# Side-chain swaps in a nanobody against a Xanthomonas tetratricopeptide repeat protein

Target, a tetratricopeptide repeat protein from Xanthomonas: MPKELREIRRHVEKRDYQIALDMCDDILSSDPFNDEVLREKSSALVGLGDLKKATQILSDLSDRTNEPADYFDLAGVHIRSSNYPGAISALDALMEVSEREECDYYVSSALFLRAFALIEIGDVGRARSDVVRIPDGMRFWVPGRGLVDVESLRSRSDKRPSFKPS

Starting nanobody, numbered sequentially along the chain: EVQLAESGGGLVEPGGSLRLSCAASGRIFSKDPMGWGRQAPGKQRELVATILGDWIFWYVDSVKGRFTISRDNAKNTVYLQMNSLKPEDTAVYYCNARVYLYGSKVTDSWGQGTQVTVSS

All structures and outcomes below were predicted by computation at the binding interface, and none was measured.

## Round 1: Y102->R + V106->I

With Y102->R + V106->I in place, predicted binding fell. Both swaps lay in CDR3. Binder Y102 had rested against target R39, E67 and A69. Arginine gained a salt bridge to target D70, but lost the A69 contact and brought its positive charge near R39, probably a poor trade. Binder I106 touched target Y105 just as valine had. The starting design remained the parent.

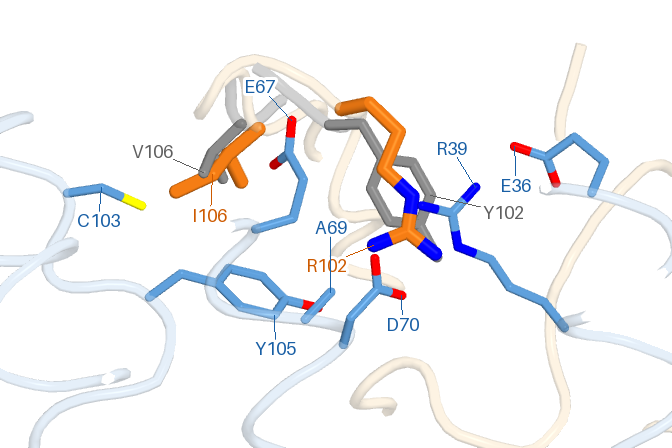
Y102->R + V106->I near target R39, E67, D70 and Y105, with old side chains gray, new ones orange and target residues blue. These views use one predicted model apiece and draw its polar contacts as dashes; the discussion ignores those that don't recur across predictions.

## Round 2: F29->W + Y100->I

With F29->W + Y100->I, the modelled complex seemed far more loosely bound. In the parent, F29 in CDR1 lay against target R9, while Y100 in CDR3 hydrogen-bonded to target E67 and nestled among A69, Y105 and Y106. Isoleucine has neither the ring nor the hydroxyl for that double role, and tryptophan needs extra room. The variant could not be placed reliably, so both explanations remained guesses.

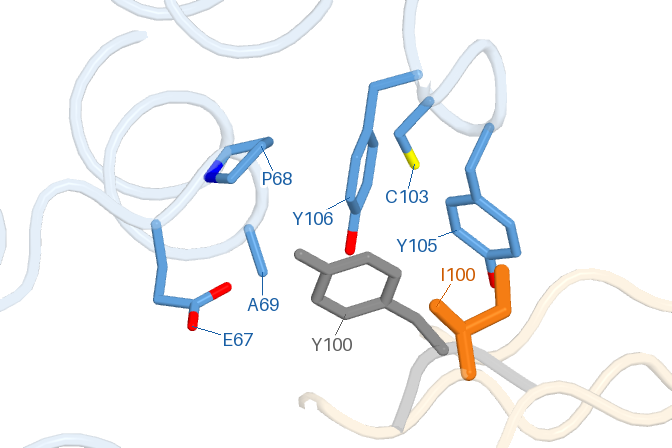
Y100->I near target E67, A69, Y105 and Y106, with the variant laid onto the parent's pose.

## Round 3: K31->E + S104->R

When K31->E + S104->R was introduced, predicted binding to the target weakened greatly. K31 in CDR1 had formed a salt bridge with target D73, so glutamate would turn an attraction into a repulsion. In CDR3, the small S104 had sat against target C103, where arginine might not fit. No trustworthy pose emerged to test either idea.

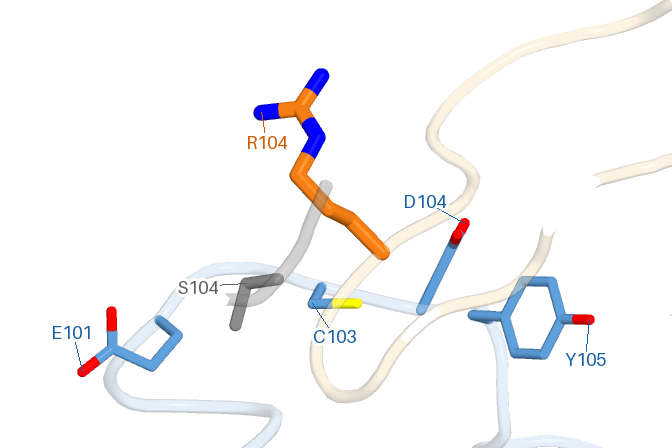
S104->R near target E101, C103 and D104, with the variant laid onto the parent's pose.

## Round 4: Y59->N + V106->H

Swapped into the parent, Y59->N + V106->H severely impaired predicted binding. Y59 in CDR2 had made a backbone hydrogen bond to target G137 and laid its side chain against R139. Asparagine could in principle keep the backbone bond, while histidine would put a larger, polar ring where binder V106 met target Y105. The variant's position was too uncertain to show which mattered.

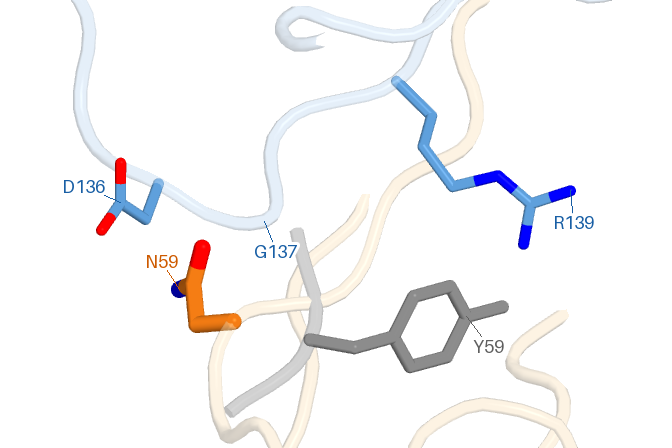
Y59->N near target G137 and R139, with the variant laid onto the parent's pose.

## Round 5: L52->G + Y100->L

With L52->G + Y100->L installed, the nanobody was predicted to be a far inferior binder. L52 in CDR2 had made a hydrophobic contact with target F72, and glycine has no side chain to offer there. Leucine at binder position 100, like isoleucine earlier, could not supply the hydrogen bond to target E67. Both losses were plausible causes, but the model settled on no dependable pose.

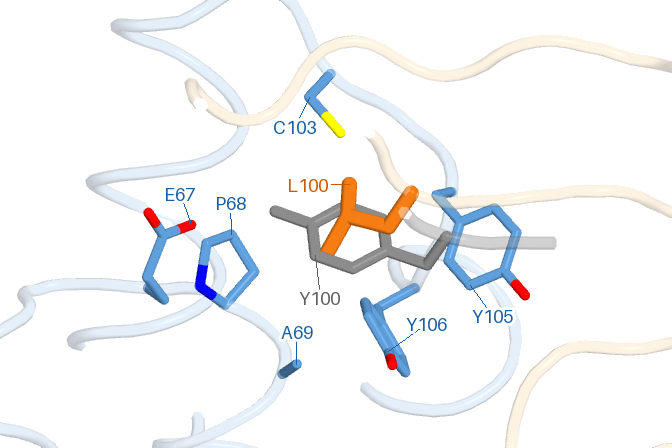
Y100->L near target E67, A69, Y105 and Y106.

## Round 6: I28->L + F29->L

Variant I28->L + F29->L showed essentially no change in predicted affinity. In CDR1, I28 had only grazed target E13, whereas L28 lay against target R9 and R10 and hydrogen-bonded to R9 through its backbone. Meanwhile, binder L29 gave up most of phenylalanine's contact with R9. The gain and loss may have cancelled, and the parent was kept.

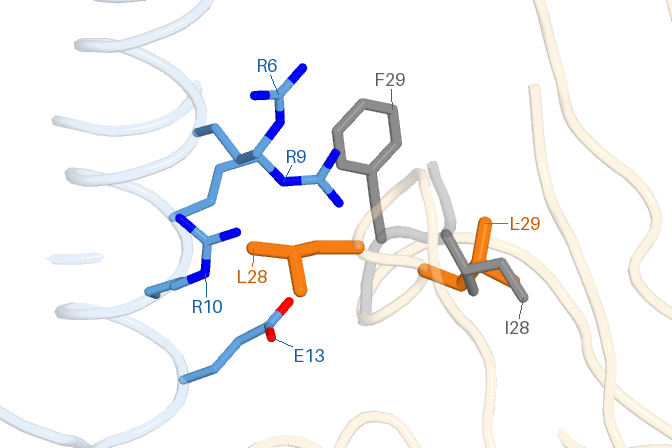
I28->L + F29->L near target R9, R10 and E13.

## Round 7: R27->E + Y59->T

With R27->E + Y59->T in place, predicted binding rose. R27 in CDR1 had held a positive charge near target R9, and glutamate replaced that repulsion with salt bridges to target R6 and R9. Binder T59 kept the backbone bond to target G137 but lost the contact with R139. Elsewhere, binder F57 reached target L147, and binder R98 formed a salt bridge with target D104. The charge reversal was the likelier source of the gain, though it was not tested alone. This variant became the parent.

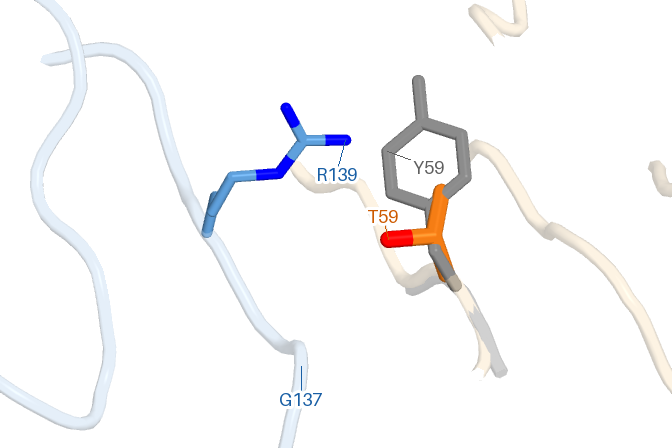
Y59->T near target G137 and R139.

## Round 8: T59->Y + Y102->R

With T59->Y + Y102->R, the modelled complex seemed much more loosely bound. The restored binder Y59 kept the backbone bond to target G137 and regained its contact with R139. Binder R102, however, found no lasting partner, abandoning tyrosine's contacts with target R39, E67 and A69. That loss was the more plausible cause, and the parent stood.

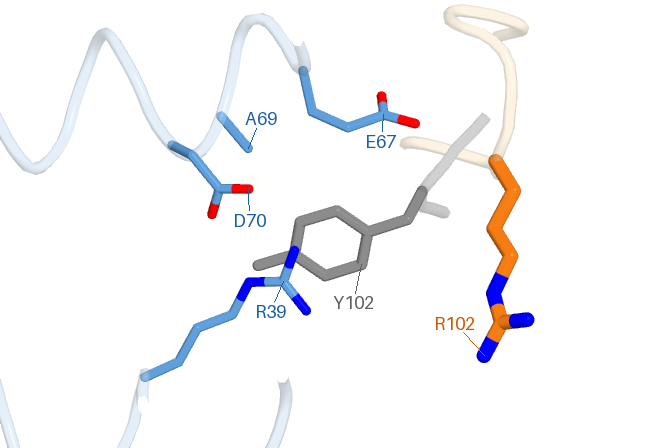
Y102->R near target R39, E67, A69 and D70.

## Round 9: Y102->R + V106->I

When Y102->R + V106->I was introduced into the current parent, predicted binding weakened sharply. As in round 1, binder R102 paired with target D70 but lost A69 and sat near the positive R39, while binder I106 still met target Y105. Binder S30 gained hydrogen bonds to target E13, and binder Y100 reached target P68. Against this, the hydrogen bond from binder D32 to target Y105 vanished, as did the salt bridge from binder R98 to target D104. A new salt bridge apparently could not make up for a well-seated ring.

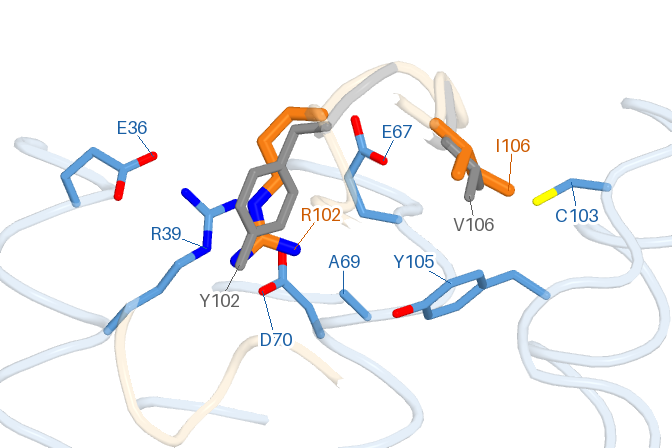
Y102->R + V106->I near target R39, E67, D70 and Y105.

## Round 10: D32->N + S104->R

Swapped into the parent, D32->N + S104->R greatly impaired predicted binding. D32 in CDR1 had hydrogen-bonded to target Y105, a role asparagine could in principle fill without the charge. Arginine again replaced the compact binder S104 beside target C103. Its recurrence made it a suspect, but without a credible pose the contacts could not explain the result.

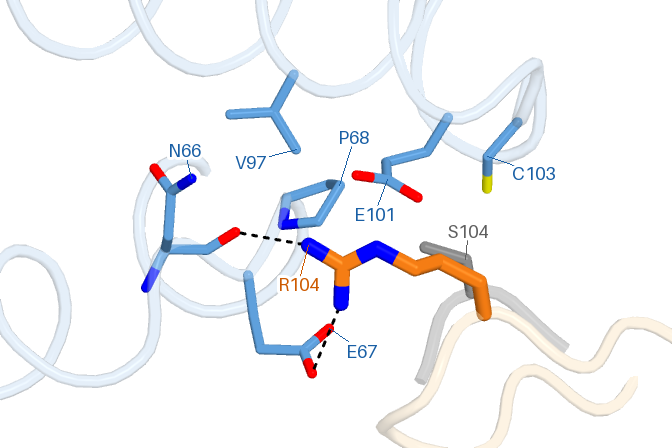
S104->R near target E67, P68, E101 and C103.

## Round 11: S30->D + F57->P

With S30->D + F57->P installed, the nanobody was predicted to be a markedly inferior binder. S30 in CDR1 had just brushed target E13, which aspartate might repel. F57 in CDR2 had touched target R139 and L147 and shared a backbone hydrogen bond with R139, part of a target strand. Proline lacks a backbone NH and suits strand pairing poorly. These reasons stayed tentative because the variant could not be positioned with confidence.

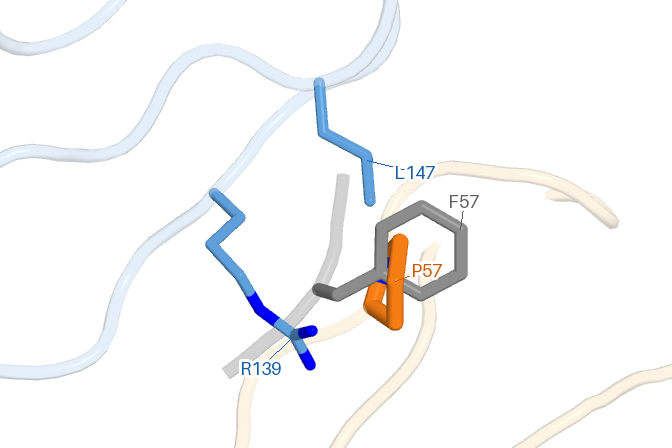
F57->P near target R139 and L147, with the variant laid onto the parent's pose.

## Round 12: F29->E + D32->R

Variant F29->E + D32->R showed a loss in predicted affinity. Binder E29 exchanged the ring's contact with target R9 for a salt bridge, but also approached the negative target E40. Binder R32 lost aspartate's hydrogen bond to target Y105 and found no stable replacement. Binder K31 gained a hydrogen bond to target S43, while binder W55 came away from target F72. Together, the losses seemed to outweigh the new polar bonds.

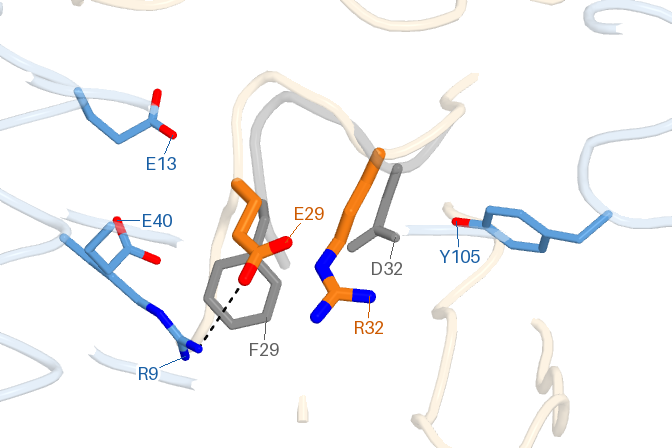
F29->E + D32->R near target R9, E40 and Y105.

## Round 13: G103->R + S104->R

With G103->R + S104->R in place, predicted binding fell steeply. G103 in CDR3 had hydrogen-bonded to target E67 through its backbone, but R103 hardly reached that residue. Binder R104 lost serine's contact with target C103 and held nothing else. Binder W55 also parted from target F72, and binder R98 from target D104. Despite the nearby acidic target residues, this stretch of loop seemed to need small side chains more than positive charge.

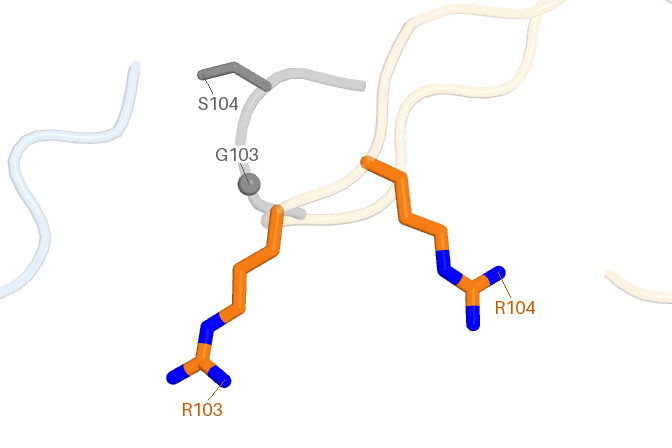
G103->R + S104->R, with the parent laid onto the new pose and no target residue close enough to be drawn.

## Round 14: F57->L + Y100->W

With F57->L + Y100->W, the modelled complex seemed far more loosely bound. Binder L57 kept the backbone bond to target R139 but lost the side-chain contacts with R139 and L147. Binder W100 still met target A69 and Y105 and added P68 and C103, but gave up Y106 and the hydrogen bond to E67. Binder W55, I56 and S104 also lost contacts with target G76, L113 and C103, respectively. An aromatic ring alone may not be enough at position 100, although the swap at 57 could also have been responsible.

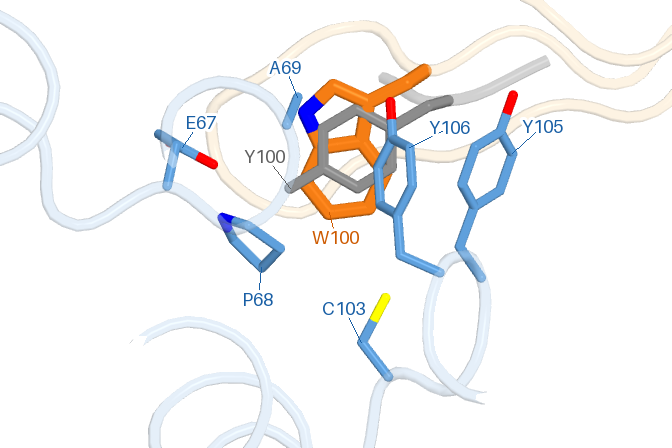
Y100->W near target E67, P68, A69, Y105 and Y106.

## Round 15: P33->I + T59->Y

When P33->I + T59->Y was introduced, predicted binding to the target improved greatly. P33 in CDR1 had rested against target Y105. Isoleucine kept that contact and added a backbone hydrogen bond to Y105, plausibly using the NH that proline lacks. Binder Y59 bonded to target G137 as threonine had, this time without regaining R139. In CDR2, L52 gained target Y106, W55 gained V142 and I56 gained S109, while F57 lost L147. The contacts pointed to I33 as the likelier contributor, though the swaps were not separated. Both were kept.

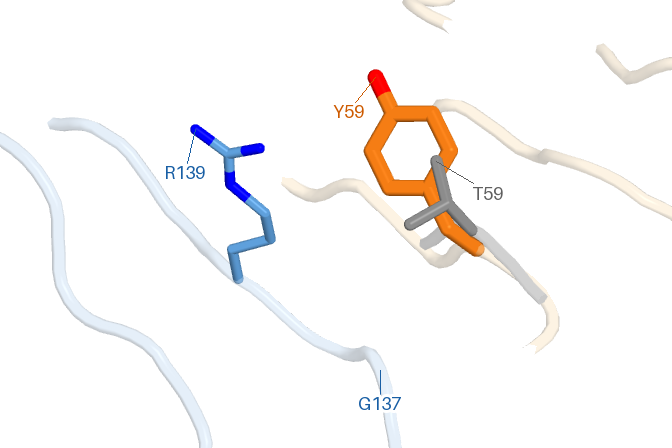
T59->Y near target G137 and R139.

## The final design

The round 15 variant was the best overall, with a confidently modelled interface and much stronger predicted binding than the start. Because position 59 had returned to tyrosine, its net changes were R27->E + P33->I.

Final sequence: EVQLAESGGGLVEPGGSLRLSCAASGEIFSKDIMGWGRQAPGKQRELVATILGDWIFWYVDSVKGRFTISRDNAKNTVYLQMNSLKPEDTAVYYCNARVYLYGSKVTDSWGQGTQVTVSS

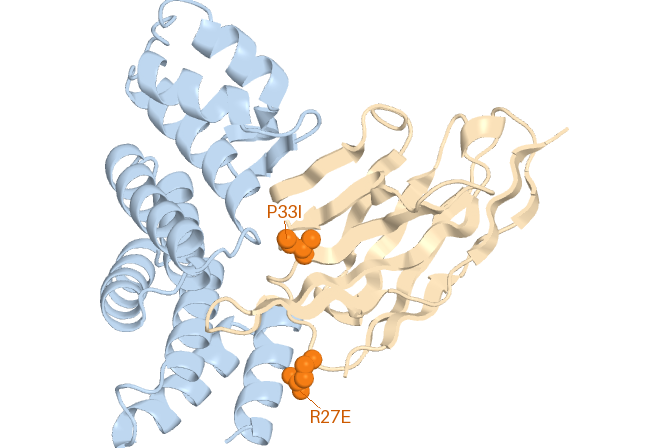
The whole final complex, with the target pale blue, the binder pale orange and side chains that differ from the start as orange spheres.

## What this target wants from a binder

The predictions favored a hydrophobic CDR2, with L52, W55 and I56 covering target F72 and its neighbours. Binder W55, F57 and Y59 made backbone bonds to target W141, R139 and G137, and binder W58 bonded to the backbone of target D136. Phenylalanine was the preferred residue at 57, while 59 accommodated tyrosine or threonine.

Target Y105 was a second hub, met by binder I33, R98, Y100 and V106. The models favored a hydrophobic residue with a free backbone NH at 33, tyrosines at 100 and 102, and small residues at 103 and 104, with both Y100 and G103 bonding to target E67.

Favored charge pairs joined binder K31, K64 and R98 to target D73, E151 and D104, respectively. Glutamate at binder position 27 appeared to suit target R6 and R9, although its salt bridges were not evident in the final model.

The predictions argued against arginine at binder positions 102 to 104, replacing Y100, proline within the CDR2 strand, stripping the side chain from L52 and reversing the charge of K31. Since every swap came with a partner, these preferences remain inferences from paired changes.